Binder design review: hydrogenase maturation protease

The target is a hydrogenase maturation protease from Gammaproteobacteria.

Target sequence: MRVIGVGSPFGADRAGWLAIEHLQGCQLEDCELVKLDRPGSGLLNYLRDADQVVLIDALKSAGRAGEVSQISREALAQCHELTSSHGFGVSEALALADQLGELPPQVSLLGIHVGDDQNGPPSLDVVSLEQQLQILLTGK

Starting minibinder: MIELIREIIRRYDNGELSDEEKRRAFERIARIMAGDEERPRVSAVGSILAKLLREEGDPLEEVKDILVRFLRVLEAEQ

Here is the predicted structure of the unmutated complex.
Amino acid sequence: MRVIGVGSPFGADRAGWLAIEHLQGCQLEDCELVKLDRPGSGLLNYLRDADQVVLIDALKSAGRAGEVSQISREALAQCHELTSSHGFGVSEALALADQLGELPPQVSLLGIHVGDDQNGPPSLDVVSLEQQLQILLTGK
Amino acid sequence: MIELIREIIRRYDNGELSDEEKRRAFERIARIMAGDEERPRVSAVGSILAKLLREEGDPLEEVKDILVRFLRVLEAEQ
Repeated sequence: MRVIGVGSPFGADRAGWLAIEHLQGCQLEDCELVKLDRPGSGLLNYLRDADQVVLIDALKSAGRAGEVSQISREALAQCHELTSSHGFGVSEALALADQLGELPPQVSLLGIHVGDDQNGPPSLDVVSLEQQLQILLTGK
Repeated sequence: MIELIREIIRRYDNGELSDEEKRRAFERIARIMAGDEERPRVSAVGSILAKLLREEGDPLEEVKDILVRFLRVLEAEQ
């Protein structure tokens, strides 16, 4: 399994990187952990050669800060502003990979809710993160 | 449309296009693709390429590589 934290070094956009840093301390078996700084279409290079890819990014929402939720690709496509706002984000990269036939067999998106304060330090509920990853690992 | 994409890729790879000409050619291709009312895959990729062409940096080589890969998909469906 490849787990990719997408984000930037600034503010709430760092939340995906915090997730990777936490998981690095967890000694997970058979997990490749990757941090990407606003990869744009470069994300496609990290979707290949893996059976399961989990993308983790900040979610711009009014939900509880730090809570982790699964987001469907359909929900992401309906609101491009839900994650990092670079014009060409995770939604576009996943849609492109799909149209090229380059999606991995299993791809999932986890959003870390930023809450109301986008300029504050990022929050991460590590229990929520681990619960969501366990669901993906068991296929349930 | 396939023939247009092939010709632009050929000229790109042969060094026949300036950076200005590359960008204009790719913007034209993306616009034609995004306007395809009969093939949702073509219009989806066209819209995505248009967004990529507006990104900072130098997206031209990346757009060319995506078009090469997409052309293979289109040819396999025929």

Every structure and effect reported here comes from a computed prediction of the interface, not a measurement.

The first design swaps the binder's V45Y and I48F on helix 3 and I66M and R69V on helix 4. It is predicted to bind far less strongly than the starting binder, which remains the current lead. The old residues cover target F88, A95, L96, Q99 and L100, and binder R69 forms a salt bridge with target E102. The variant cannot be placed reliably, so its contacts are unknown.

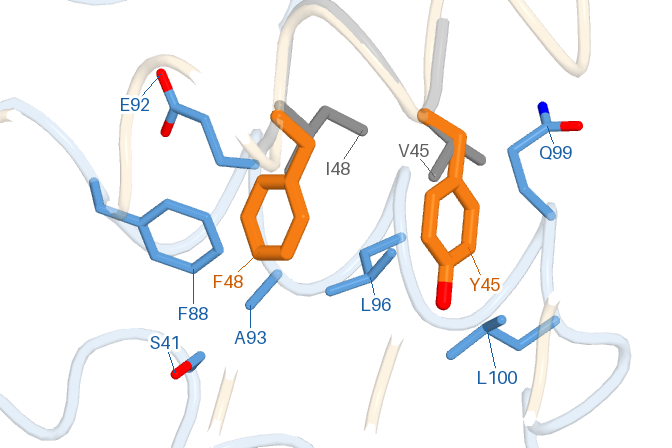
I48F and V45Y overlaid on the earlier pose, with old side chains gray, new ones orange and target residues, including F88, L96 and Q99, blue. Throughout, dashed lines are the polar contacts of just the one model drawn; the text counts only contacts that most of the models share.

With R41K, I48T, R69M and V73W, modelled binding falls far short of the current lead. No dependable pose emerges. Threonine offers less hydrophobic surface to target F88, A95 and L96, methionine cannot pair with target E102, and tryptophan may crowd target L100.

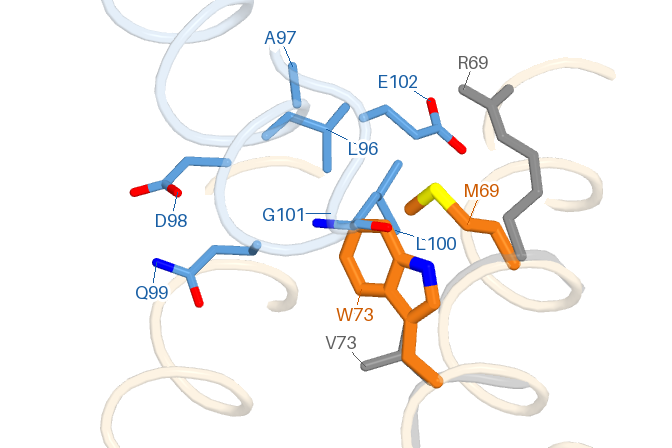
R69M and V73W overlaid on the earlier pose, near target Q99, L100 and E102.

Together, K51Y, E62T, I66Y and F70T lower predicted affinity sharply. In the lead, binder K51 forms a salt bridge with target E92, and binder E62 hydrogen bonds to target S41. The variant's placement is uncertain, but losing that charge pair and reshaping the packing on target L96 and L100 could both contribute.

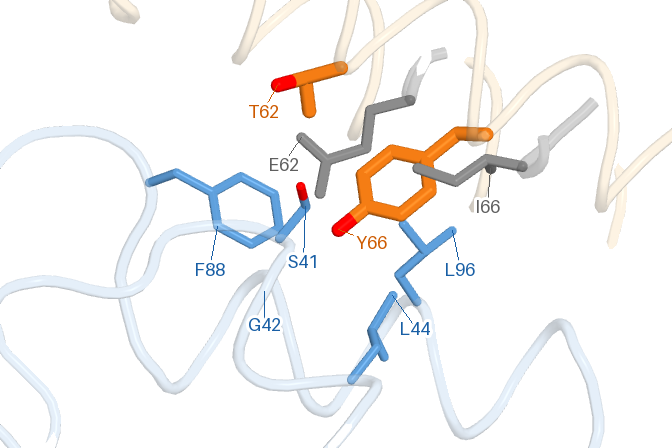
I66Y and E62T beside target S41, L44, F88 and L96.

The L52R and E62F design should bind less tightly than the current lead. Binder R52 keeps the leucine's contact with target F88 but loses target S41. Binder F62 lies against target S41 and L44 without the former hydrogen bond, and binder E55 leaves target F88. The added packing apparently does not repay these losses.

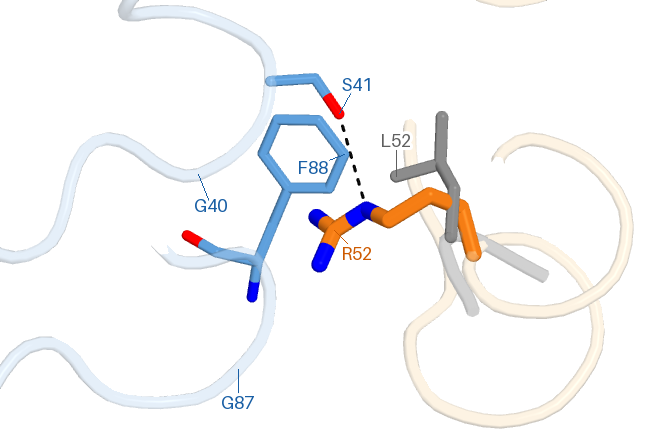
L52R beside target S41, G87 and F88.

Pairing R41D with F70S gives a design predicted to bind far less strongly than the current lead. The original side chains rest on target Q99 and L100, respectively. Shorter, polar replacements may leave both uncovered, though there is no trustworthy pose to confirm it.

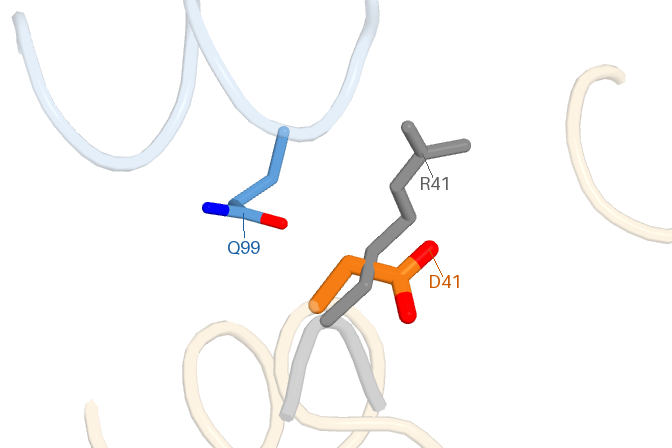
R41D beside target Q99.

For R41K, A44K, E55R and R69I, computed binding underperforms the current lead by a wide margin. The swaps alter two residues facing target Q99, the glutamate bonded to the backbone of target F88, and the arginine paired with target E102. With no reliable pose, the cause stays open.

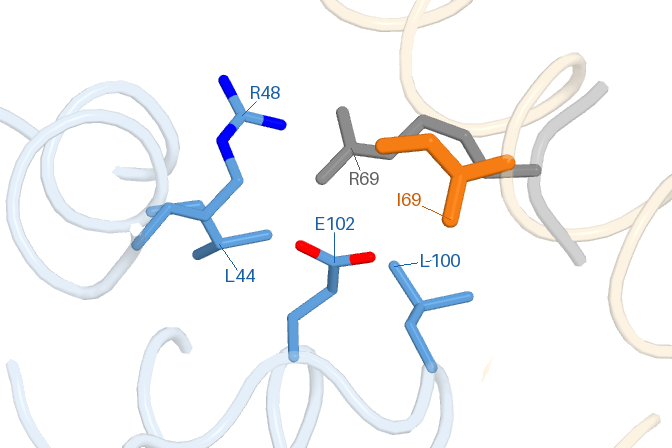
R69I among target L44, R48, L100 and E102.

Swapping in L53I on helix 3 and F70L on helix 4 raises predicted affinity, and this design becomes the current lead. Binder position 53 has no stable target contact before or after, while leucine at 70 meets target L100 as phenylalanine does. Binder V45 gains target L96, and binder E56 replaces E55 against target F88. The helices may sit better, but neither swap can be credited alone.

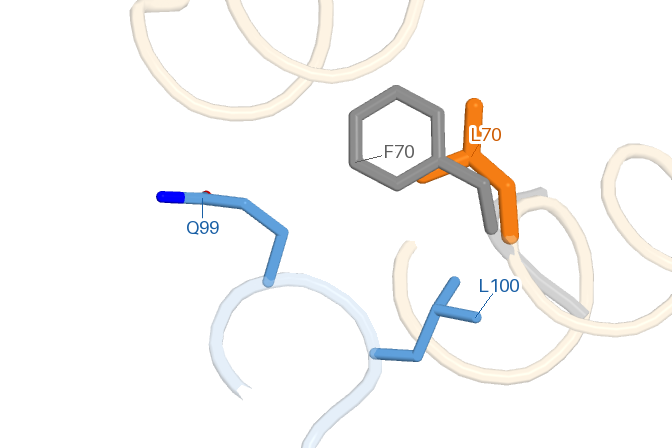
F70L beside target Q99 and L100.

A design with R41Q and L52Y is expected to bind much less tightly than the current lead. Glutamine preserves the arginine's packing and backbone hydrogen bond at target Q99. Tyrosine keeps target F88 but loses S41, while binder K51 and E56 stop packing against target E92 and F88, respectively. The larger ring is a plausible cause, though it is not tested alone.

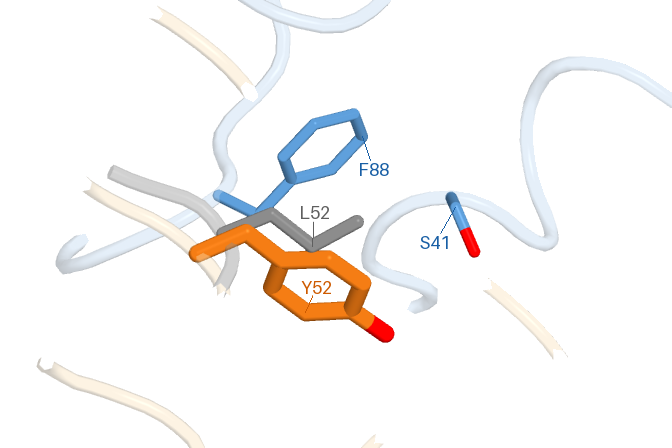
L52Y beside target S41 and F88.

With E62Y and L70V, both on helix 4, the binder is modelled as binding less strongly than the current lead. Tyrosine trades the hydrogen bond to target S41 for packing on target G40 and S41, and the shorter valine scarcely reaches target L100. Binder I48 also loses target F88, suggesting that the disturbance spreads to helix 3.

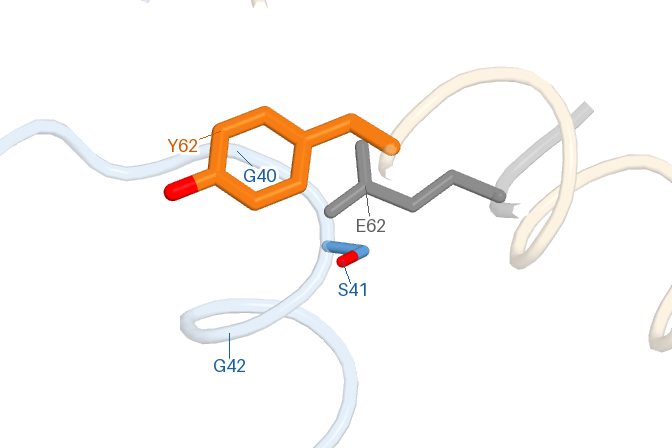
E62Y beside target G40, S41 and G42.

Predicted binding of the I48M, I66F, R69Q and V73I design trails far behind the current lead. The complex has no well-defined arrangement. Three swaps stay hydrophobic but change the shapes offered to target L96 and L100, and glutamine removes the charge that pairs with target E102. Either shape or charge could be responsible.

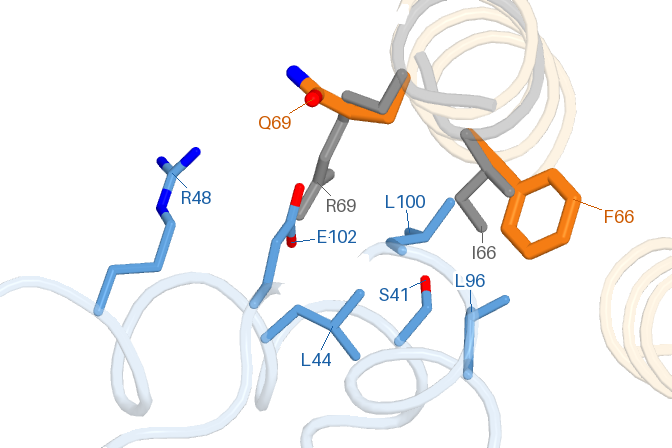
R69Q and I66F overlaid on the earlier pose, near target L44, L96, L100 and E102.

Introducing A44N, I48N, E62N and V73L lowers predicted affinity. Binder positions 44, 62 and 73 keep their partners, but binder N48 retains only target L96, giving up F88 and A95. A polar amide probably suits this hydrophobic patch poorly, and new hydrogen bonds from binder D58 to target S41 do not rescue the design.

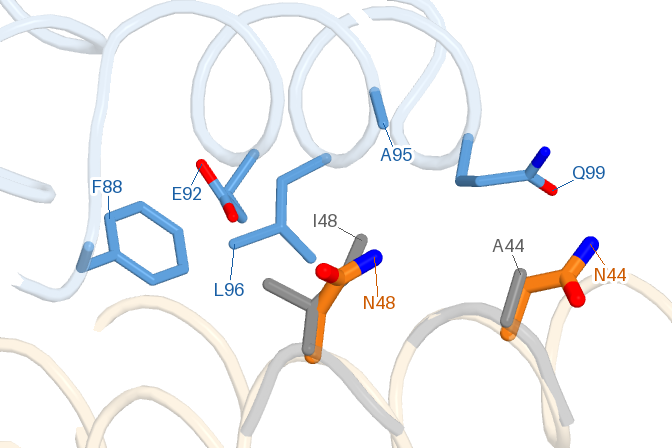
I48N and A44N facing target F88, A95, L96 and Q99.

The E56Q and E62Q design should bind about as well as the current lead, which stays in place. Binder Q56, in the loop, still lies against target F88, and binder Q62 still hydrogen bonds to target S41. Neither contact seems to need a negative charge, consistent with a serine's ability to bond to either an amide or a carboxylate.

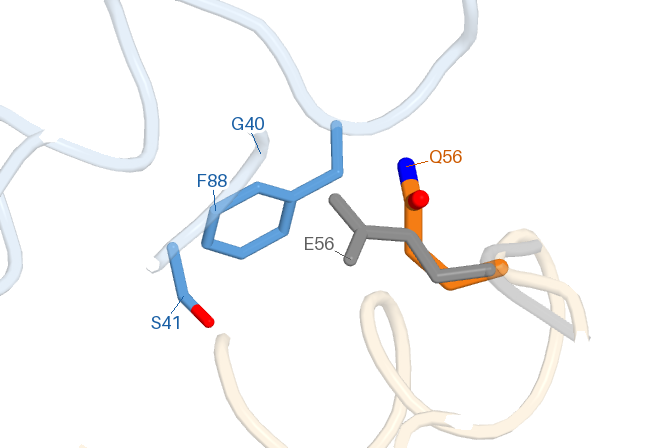
E56Q near target G40, S41 and F88.

Combining R41H, L52Q, I66T and V73F yields a design computed to bind far less strongly than the current lead. Histidine only grazes target Q99 and loses the arginine's hydrogen bond to its backbone. Binder Q52 loses contact with target S41, and binder E62 loses its hydrogen bond there. Binder T66 and F73 keep their partners, so the damage may lie around target Q99 and S41.

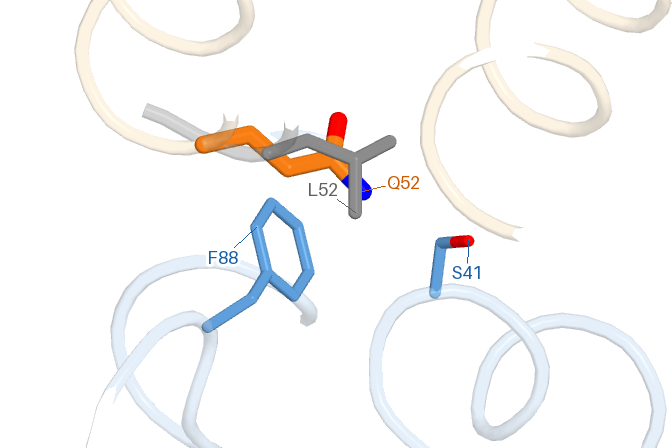
L52Q beside target S41 and F88.

With I29L, A44I, G57A and D58M, predicted binding outperforms the current lead, and all four swaps carry forward. Two loop positions join the interface: binder A57 meets target G87, and binder M58 meets target F88. Isoleucine at 44 keeps the alanine's contact with target Q99, while position 29 on helix 2 has no lasting contact. Binder I48 shifts from target F88 to E92. Methionine's flexible, nonpolar chain suits an aromatic ring, so the loop plausibly contributes, although no design isolates it.

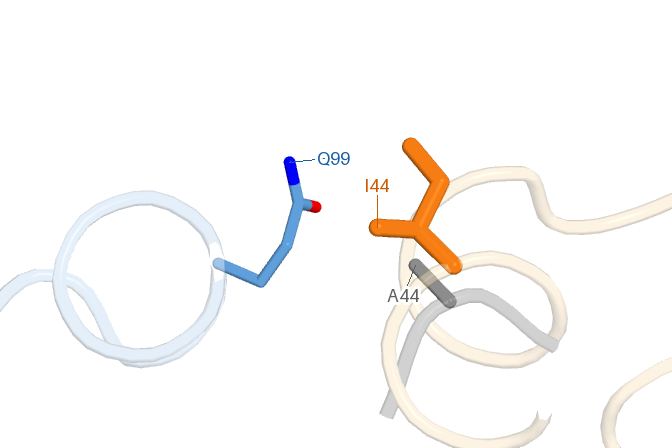
A44I beside target Q99.

Adding E20A on helix 2 and P59S in the loop increases predicted affinity, making this the current lead. Neither position touches the target consistently, before or after. Elsewhere, binder L52 picks up target E92 and binder L70 packs against target L100 again, while binder I66 leaves target L44 and L96. These contacts do not clearly explain the gain, which may be indirect.

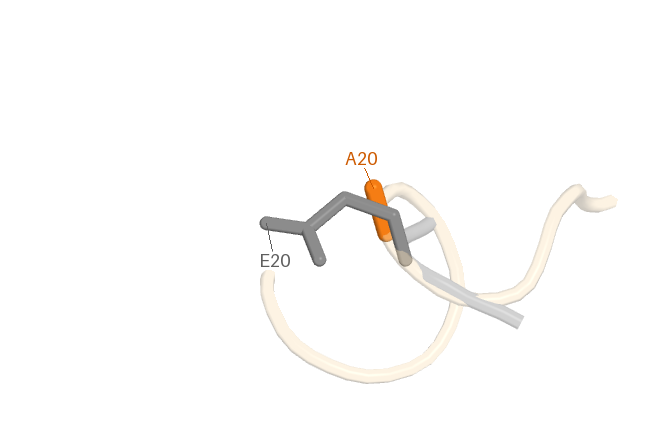
E20A, with no target residue close enough to draw.

The L52Y and R69G design is expected to bind far less tightly than the current lead. Tyrosine adds hydrogen bonds to target E92 and the backbone of target G87, but binder K51 loses its salt bridge to target E92. Glycine gives up the bridge to target E102 and nearly all contact with target L100. The new bonds appear to be a poor exchange, and glycine may also destabilize helix 4.

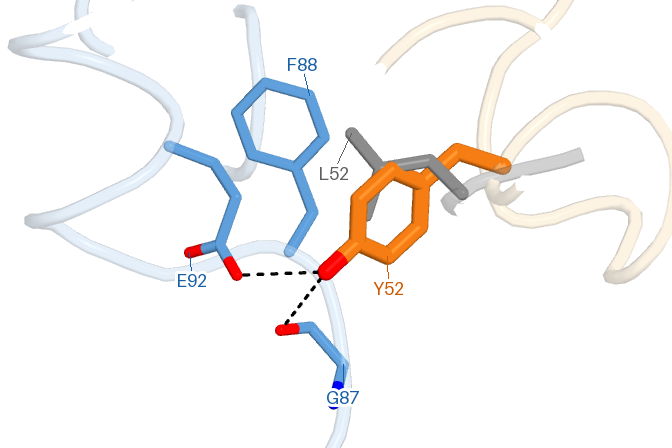
L52Y beside target G87, F88 and E92.

Swapping I48R and R69W gives a design predicted to bind much less strongly than the current lead. Arginine merely brushes target E92, where isoleucine covers target E92, A95 and L96. Tryptophan spreads across a patch including target L44, L96 and L100, but cannot form a salt bridge. The pose shifts, and binder R41 moves from target Q99 to L100 and E102. Broad contact by one residue seemingly cannot replace the original fit.

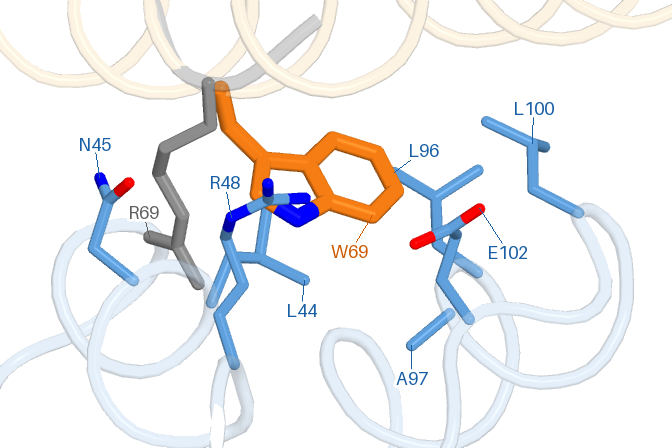
R69W, with the old binder overlaid on the new pose, near target L44, R48, L96, L100 and E102.

The best design overall carries E20A, I29L, A44I, L53I, G57A, D58M, P59S and F70L. It is predicted to bind far better than the start, with a confidently modelled interface.

Final sequence: MIELIREIIRRYDNGELSDAEKRRAFERLARIMAGDEERPRVSIVGSILAKLIREEAMSLEEVKDILVRLLRVLEAEQ

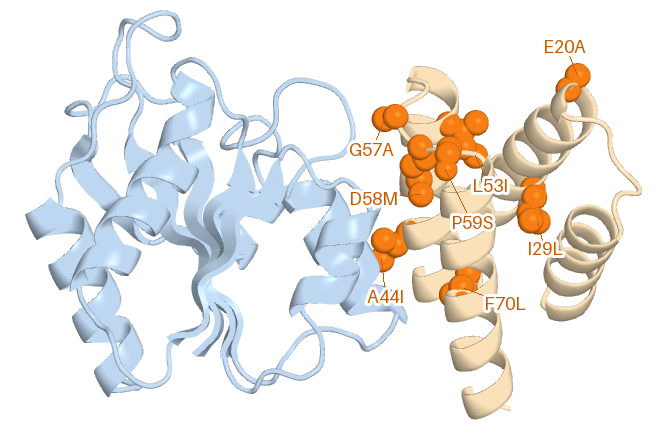
The final complex, with the target pale blue, the binder pale orange and side chains that differ from the start as orange spheres.

The predictions favor aliphatic side chains over the target's hydrophobic surface: binder V45 and I48 on target L96, binder L52 and M58 on target F88, and binder L70 and V73 on target L100. Binder I44 against target Q99 and a small A57 against target G87 extend that coverage. Around it, they favor binder R41 bonding to the backbone of target Q99, positive charges at binder 51 and 69 for target E92 and E102, and glutamate or glutamine at binder 62 for target S41.

They disfavor polar or charged residues at binder 48 and 52, aromatic rings at 52 and 62, residues smaller than leucine at 70, and replacing R69. Every design changes several residues at once, so these preferences are inferences. All the predicted gains keep binder R41, I48, K51, L52 and R69 while adjusting the residues around and behind them.